# Reading One Helix Against ATP Synthase Subunit Delta

## The starting design and how it sits

The target is ATP synthase subunit delta from *Lactobacillus selangorensis*, possibly one domain of it. The binder is a 65-residue minibinder. A structure prediction model produced both the structures and the binding outcomes given here; nothing was measured, and whether any design really binds is unknown.

Target sequence: MFEYAQEQDHLQSIYDELLTLRELYQQQPQLGNALTNAALSPEQKEKIFVTMQGPFSHEMQSFMNIVFGNNRMNDLLLMIDDFEKRYDDAIGRVQATVTTAVPLTDEQAQHLETAFAKRIGAKTTVLTQKVDPSIMGGVIMRANDQVIDGSVRTKLMHIKERLTQQN

Starting design: MLEEMIKSKSELYKEKIKEYKEVQKKFKKSKSKIRRRRLRHRLIRLRRLIIVLKILIKLLKAMIQ

Predicted structure:
Amino acid sequence: MFEYAQEQDHLQSIYDELLTLRELYQQQPQLGNALTNAALSPEQKEKIFVTMQGPFSHEMQSFMNIVFGNNRMNDLLLMIDDFEKRYDDAIGRVQATVTTAVPLTDEQAQHLETAFAKRIGAKTTVLTQKVDPSIMGGVIMRANDQVIDGSVRTKLMHIKERLTQQN
Amino acid sequence: MLEEMIKSKSELYKEKIKEYKEVQKKFKKSKSKIRRRRLRHRLIRLRRLIIVLKILIKLLKAMIQ
Repeated sequence: MFEYAQEQDHLQSIYDELLTLRELYQQQPQLGNALTNAALSPEQKEKIFVTMQGPFSHEMQSFMNIVFGNNRMNDLLLMIDDFEKRYDDAIGRVQATVTTAVPLTDEQAQHLETAFAKRIGAKTTVLTQKVDPSIMGGVIMRANDQVIDGSVRTKLMHIKERLTQQN
Repeated sequence: MLEEMIKSKSELYKEKIKEYKEVQKKFKKSKSKIRRRRLRHRLIRLRRLIIVLKILIKLLKAMIQ
């Protein structure tokens, strides 16, 4: 039991560091190409890489050294995505995007997470919230190639189509 | 140029540190399990961004040399 708990804490720590790398690449989308394909000298690439890895754990640095040494820094986001899929499967978690017309309260978000997890048969869901007033109201949920569009915008569009067909 | 980018990133870094401290105070005061969970997620995201900004600032400073 301690061995299992230690493995879960270890995986979570590594996952948190991978998410930091993802954020870095999102803030500077050119980093992968600069370290892999750009016409920088090996010395220049190494300087960037060493600076980049500095705040990470020894284990994460070892992983990053392997990726850098194999000239695959432009593939790092795909590796993170793959790890995330395996991590989510292991813990029964589903990533979902929710779009609403106004920000959700914490209670509304929690209720939606619970309801959606139950609907799709997941143990838990993690909601990424997006606010889009153009949907006018209701909720759009997206996960695992599924879309549930319960927005007011979509309901009004269907009503409009029926009225146009009658006319 | 590079100096302006360093200044801009440094100002954002300071702003996010301030925000982190403010959210941390709200987390310590909150009694609701739902609100505490949301505040913890916010703290995690802020810490992540702070680490990223620190890396970016170091990269920019290295380019001046």

The binder's second helix makes the predicted interface. Near its start, binder I34, R37 and R38 meet target D106 and Q110. Midway, R48, I51 and V52 lie along a target helix that includes L19, T20, E23, L24 and Q27. Further on, I55 packs on target L24, P55 and F56, L56 on L24 and Q28, and L59 on I48 and T51. The site is therefore mixed: acidic in places, greasy in others.

Each candidate below carries one or more mutations and is compared with the template, the best design so far. The starting design is the first template.

## Positions 49, 56 and 58

Tell me if L49F + L56G compromises binding.

Result: Yes, predicted binding is compromised, and the starting design stays the template. Binder L56 packs on target L24 and Q28, while G56 only grazes them. F49 keeps the same light touch on target E23 and Q27 that L49 has. Elsewhere, binder I51 loses its packing on target P55. Glycine has no side chain to fill the space leucine leaves, which probably contributes, though the two mutations are not tested apart.

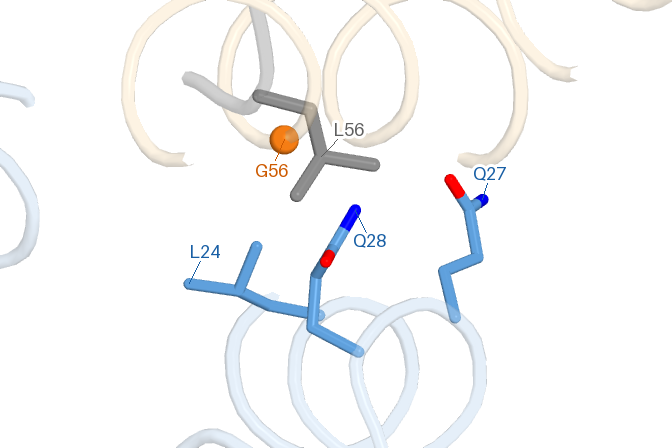
Close-up of L56G, with the old side chain gray, the new one orange, and target residues L24, Q27 and Q28 blue. Dashes in these pictures mark polar contacts in a single prediction; some don't hold up in repeat predictions, and the text doesn't count them.

Does L49E + K58D hurt the binder's binding?

Result: No, it helps: the candidate is predicted to bind better and becomes the template, so E49 and D58 carry forward. The contacts don't explain why. L49 has only a light touch on target E23 and Q27, and E49 has no steady contact at all. At position 58, lysine and aspartate alike just brush target T51.

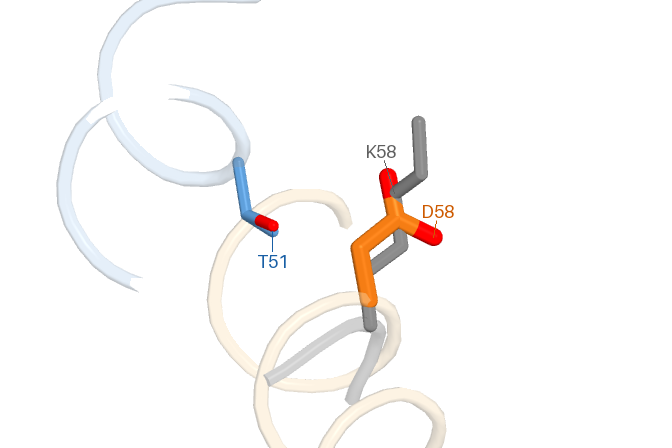
Close-up of K58D near target T51.

## The acidic end: target D106 and E113

Could R38F + H41R cost the binder some of its grip on the target?

Result: No, the predicted grip stays about as before, and the template is kept. In the template, binder R38 forms a salt bridge with target D106; F38 packs on D106 instead. H41 has no steady contact, whereas R41 forms a salt bridge with target E113. One charge pair goes and another arrives, so the two changes may roughly cancel.

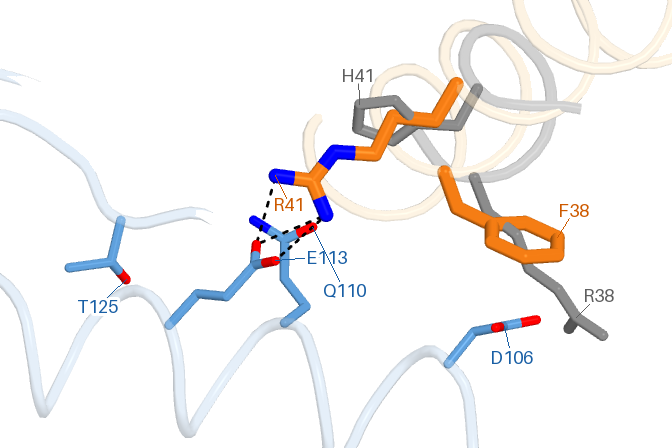
Close-up of R38F and H41R, with target D106, Q110, E113 and T125.

Tell me if R37K + H41R compromises binding.

Result: No, predicted binding is intact, about level with the template, which stays. Binder R37 has a salt bridge with target E113. K37 keeps it and adds a hydrogen bond to, and packing on, target Q110. R41 again pairs with E113, and the unchanged R38 gains packing on D106. Lysine carries the same positive charge as arginine, which plausibly explains why the swap is tolerated. The extra contacts bring no clear predicted gain.

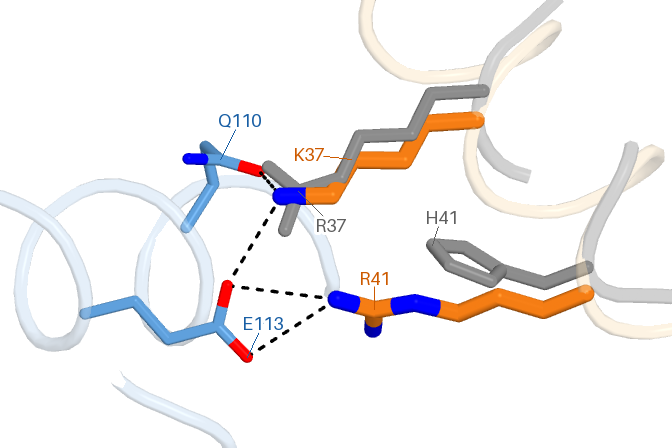
Close-up of R37K and H41R, with target Q110 and E113.

Does R37M + I51L + L56F hurt the binder's binding?

Result: Yes, it is predicted to hurt binding, and the template is unchanged. M37 loses the salt bridge with target E113 and only skims Q110. L51 still packs on target T20 and P55, as I51 does. F56 keeps Q28 but drops L24. Elsewhere, binder R48 loses its packing on target E23, while R38 gains packing on D106 and I55 on M52. Methionine has no charge to offer E113, a likely part of the loss, but the three mutations cannot be separated.

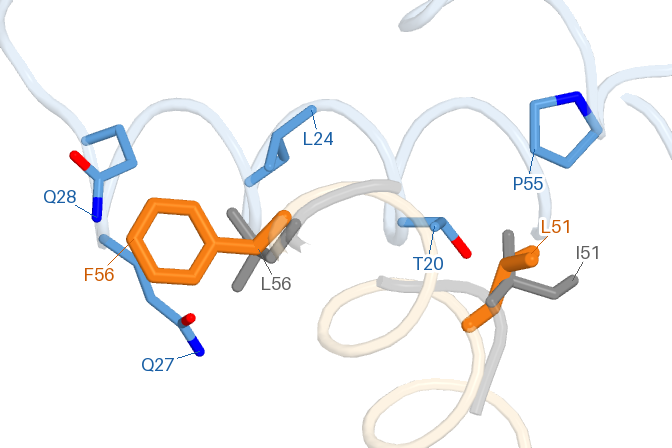
Close-up of I51L and L56F, with target T20, L24, Q27, Q28 and P55.

## The central face: target E23, L24, P55 and F56

Could R48V + I55F + L59A cost the binder some of its grip on the target?

Result: Yes, the predicted grip loosens greatly, and the template stays. Its R48 packs on target L19, T20 and E23, its I55 on L24, P55 and F56, and its L59 on I48 and T51. The model cannot place this candidate with confidence, so its new contacts cannot be read. Alanine is much smaller than leucine and probably fills less of the space beside I48 and T51, but any of the three mutations could be responsible.

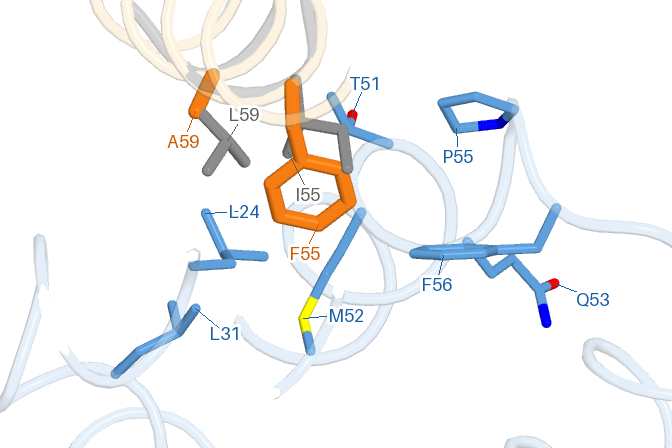
Close-up of I55F and L59A, the variant laid onto the earlier design's pose, with target L24, L31, T51, M52, Q53, P55 and F56.

Tell me if V52G + I55L + Q65R compromises binding.

Result: Yes, predicted binding is badly compromised, and the template stays. Binder V52 packs on target E23 and L24, I55 on L24, P55 and F56, and Q65, in the tail, just brushes K47. Again the placement is too uncertain to show what replaces these contacts. Glycine removes the side chain at 52 altogether, which may matter. I55L is a subtle change of shape, and its own share is unknown.

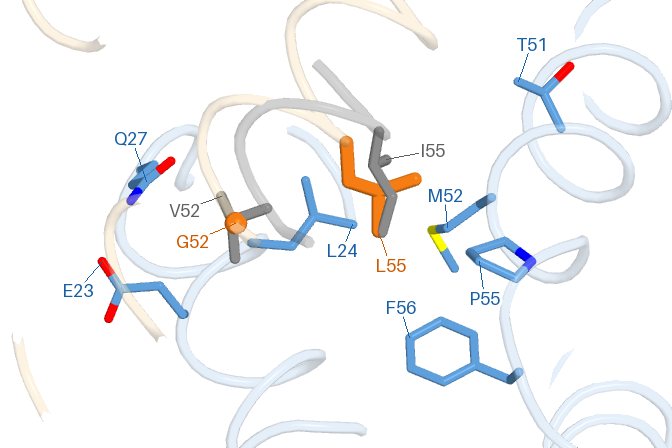
Close-up of I55L and V52G, with target E23, L24, Q27, T51, M52, P55 and F56.

Does I51N + V52F hurt the binder's binding?

Result: Yes, it is predicted to hurt binding severely, and the template holds. I51 packs on target T20 and P55, and its neighbor V52 on E23 and L24. No reliable arrangement emerges for the candidate. Asparagine is polar where isoleucine is greasy, and phenylalanine is far larger than valine; either could disturb this stretch, and the candidate does not say which does.

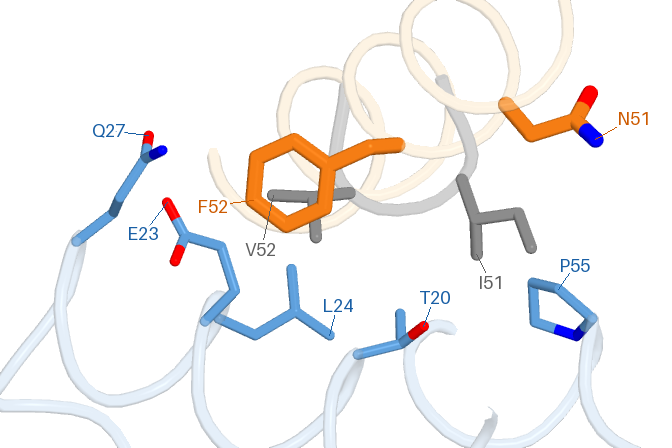
Close-up of V52F and I51N, with target T20, E23, L24, Q27 and P55.

Could R37Q + I55F cost the binder some of its grip on the target?

Result: Yes, the grip is predicted to loosen greatly, and the template remains. Its R37 pairs with target E113, and its I55 packs on L24, P55 and F56. The candidate's position is unresolved, so neither replacement can be traced. Glutamine is uncharged and cannot form a salt bridge with E113, which may account for some of the loss. The larger ring at 55 is equally open to suspicion.

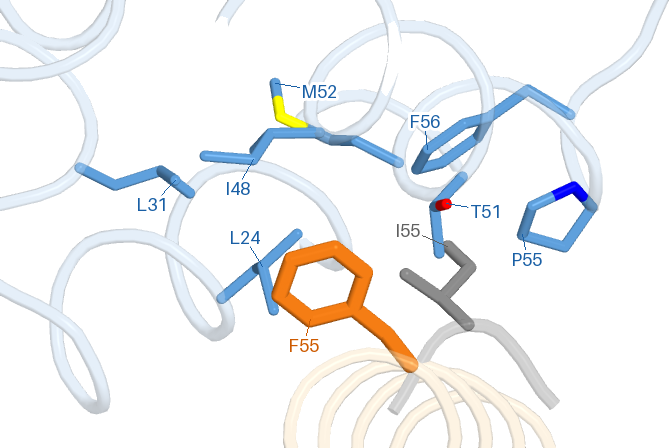
Close-up of I55F, with target L24, L31, I48, T51, M52, P55 and F56.

Tell me if R38V + I55E + D58Y compromises binding.

Result: Yes, predicted binding is compromised by a wide margin, and the template stays. R38 has a salt bridge with target D106, I55 packs on L24, P55 and F56, and D58 lightly touches T51. The candidate has no dependable placement. E55 would bring a negative charge to a greasy patch, a plausible source of trouble, though the other two mutations may add to it.

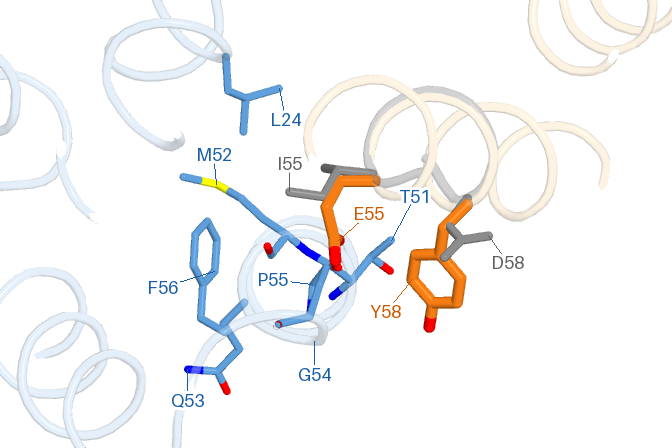
Close-up of I55E and D58Y, the variant laid onto the earlier design's pose, with target L24, T51, M52, Q53, G54, P55 and F56.

Does I34T + R48T + L59A hurt the binder's binding?

Result: Yes, binding is predicted to suffer heavily, and the template is kept. I34 only brushes target Q110, but R48 packs on L19, T20 and E23, and L59 on I48 and T51. The model settles on no trustworthy pose. Threonine at 48 is shorter than arginine and uncharged, so it probably covers less of the target and offers nothing to acidic E23. The separate effects remain unknown.

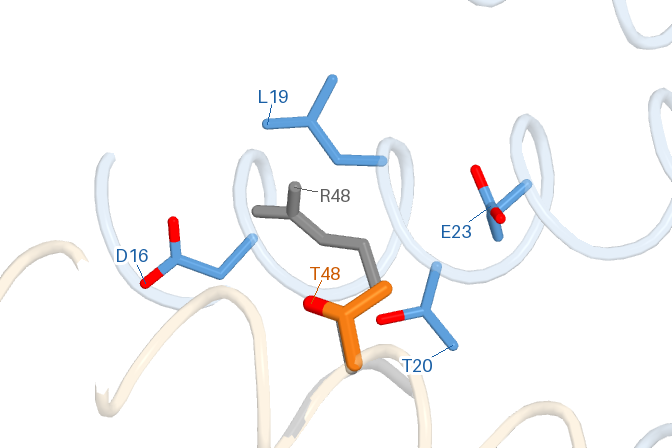
Close-up of R48T, the variant laid onto the earlier design's pose, with target D16, L19, T20 and E23.

## Helix 1, away from the target

Could K25R + K26E cost the binder some of its grip on the target?

Result: No, the predicted grip stays about as before, and the template is unchanged. Neither position has a steady target contact before or after mutation. The only contact change is elsewhere, where binder I55 gains packing on target M52. Distance from the target probably explains why even the charge reversal at 26 matters little.

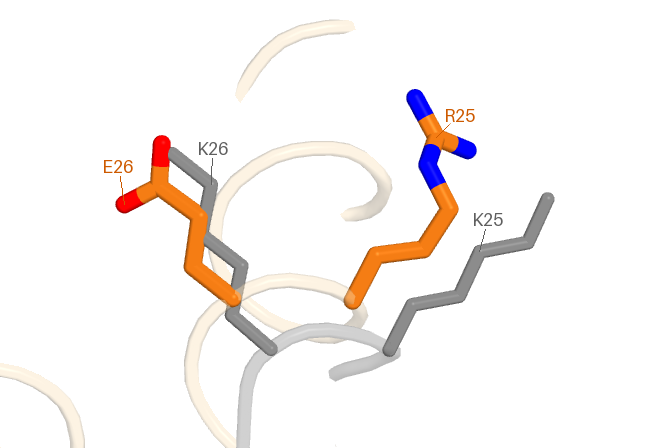
Close-up of K25R and K26E, where no target residue is close enough to be drawn.

## The central face again, with its neighbors

Tell me if R37Y + R48I + I55W compromises binding.

Result: Yes, predicted binding is severely compromised, and the template stays. R37 pairs with target E113, R48 packs on L19, T20 and E23, and I55 on L24, P55 and F56. The candidate cannot be placed confidently. Two positive charges facing an acidic stretch are gone, and tryptophan is much bulkier than isoleucine. Each is a reasonable suspect, and neither is isolated.

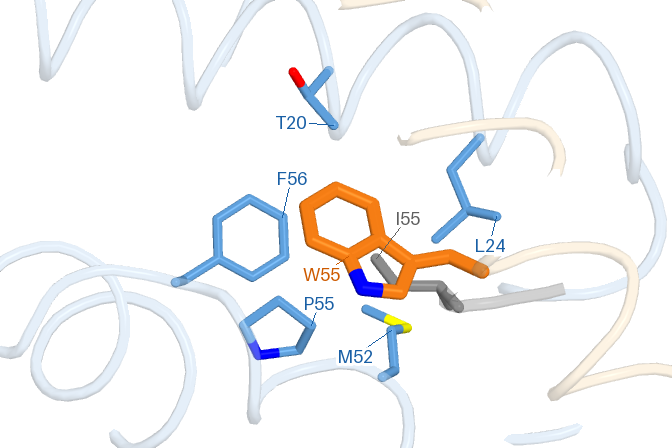
Close-up of I55W, with target T20, L24, M52, P55 and F56.

Does H41R + V52A + D58S hurt the binder's binding?

Result: No, it helps: binding is predicted to improve, and R41, A52 and S58 join the template. R41 forms a salt bridge with target E113, where H41 has no steady contact. A52 still packs on target E23 and L24, and S58 brushes T51 just as D58 does. Elsewhere, R38 gains packing on D106, and E49 now packs on E23 despite their like charges, while I51 loses P55. The added charge pair may help, but H41R brought no clear gain in its two earlier pairings, so it cannot take the credit alone.

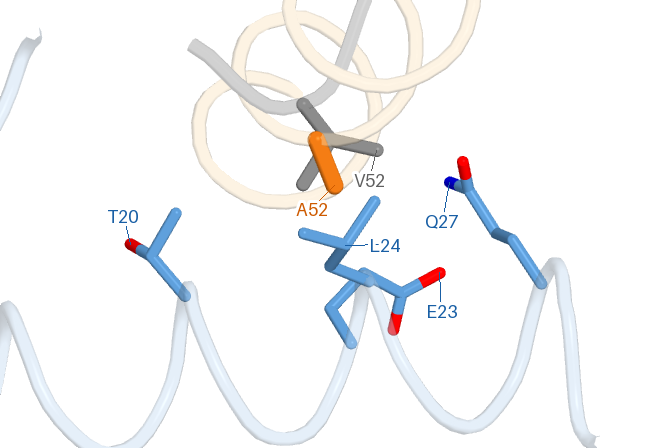
Close-up of V52A, with target T20, E23, L24 and Q27.

Could R48V + L53S cost the binder some of its grip on the target?

Result: Yes, the predicted grip loosens, and the template stays. The whole binder shifts. V48 packs on target T20, E23, L24 and Q27 but leaves L19. L53 packs on Q27 and hydrogen-bonds to it through its backbone; S53 has no steady contact. Binder R40 gains a salt bridge with target D16, and I44 packs on D16 and L19. In exchange, R41 loses its salt bridge with E113, and R38 its packing on D106. The new contacts probably do not make up for the old.

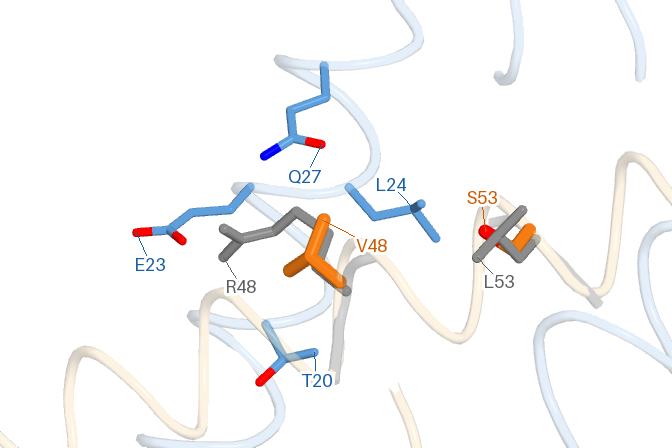
Close-up of R48V and L53S, the old binder laid onto the new pose, with target T20, E23, L24 and Q27.

## Toward both ends of helix 2

Tell me if R38F + L59I compromises binding.

Result: It doesn't; it is predicted to strengthen it, and F38 and I59 enter the template. R38 has a salt bridge with target D106 and packs on it. F38 gives up the salt bridge but packs on D106, A109 and Q110. I59 keeps I48, T51 and M52 while losing L31, and binder A62 gains packing on K47. The broader contact of the aromatic side chain may help, though the two mutations arrive together.

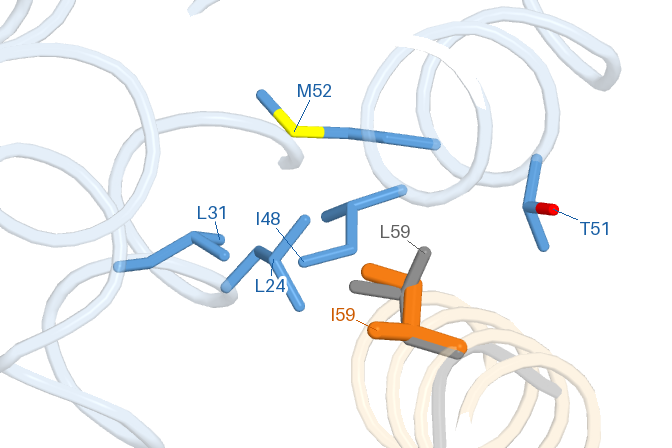
Close-up of L59I, with target L24, L31, I48, T51 and M52.

Does L53A + S58G hurt the binder's binding?

Result: No, predicted binding is essentially unchanged, and the template stands. A53 loses the packing on target Q27 but keeps the backbone hydrogen bond to it. G58 brushes T51 as S58 does, and I59 gains packing on L31. That hydrogen bond comes from the backbone, which likely helps explain why the smaller side chain is tolerated.

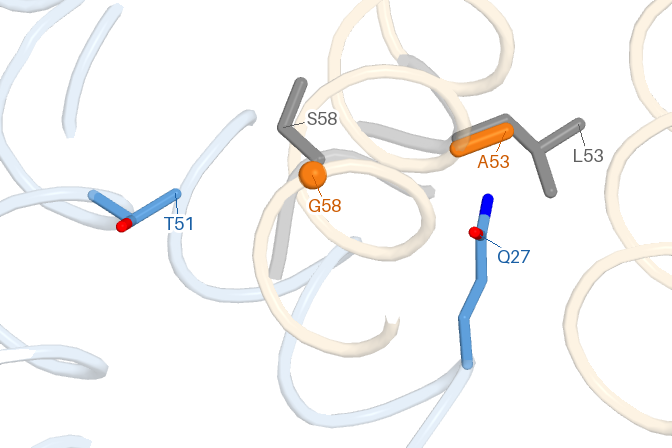
Close-up of L53A and S58G, with target Q27 and T51.

## The final design

The overall best is the template left standing. It differs from the starting design by R38F + H41R + L49E + V52A + K58S + L59I, and is predicted to bind far better.

Final design: MLEEMIKSKSELYKEKIKEYKEVQKKFKKSKSKIRRRFLRRRLIRLRREIIALKILISILKAMIQ

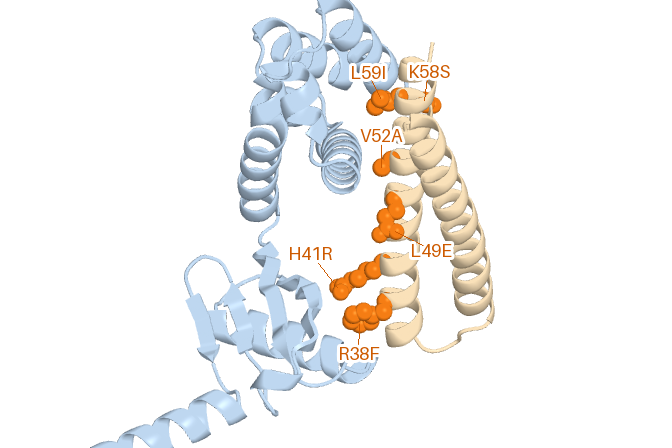
The whole final complex, target pale blue and binder pale orange, with the side chains that differ from the start shown as orange spheres.

## What this target wants from a binder

The predictions favor positive charge facing the target's acidic end. In the final model, binder R35 pairs with target D106, and R37 and R41 with E113. Lysine at 37 holds level; methionine, glutamine and tyrosine all appear in weaker candidates, always with other mutations. Position 38 is different: phenylalanine holds level once and joins a gain once, so packing there can stand in for charge.

In the center, keep arginine at 48, where it packs on target L19, T20 and E23. Every candidate replacing it with valine, threonine or isoleucine is predicted to do worse, though none tests it alone. At 52, a small side chain suits target E23 and L24: alanine belongs to a gain, while glycine and phenylalanine belong to large losses.

The greasy patch wants fitted, nonpolar side chains. Isoleucine at 55, against target L24, M52, P55 and F56, is the safest choice: leucine, phenylalanine, tryptophan and glutamate all sit in candidates with large predicted losses, again never alone. Keep isoleucine at 51 and leucine at 56. At 59, isoleucine is favored over alanine for packing on I48, T51 and M52.

Positions 25, 26 and 58 look more forgiving, although tyrosine at 58 appears in a failed combination. At 53, alanine is tolerated, while serine, paired with R48V, is not. What to avoid, on these predictions, is stripping charge from the acidic end, or putting polar, acidic or oversized side chains into the greasy center.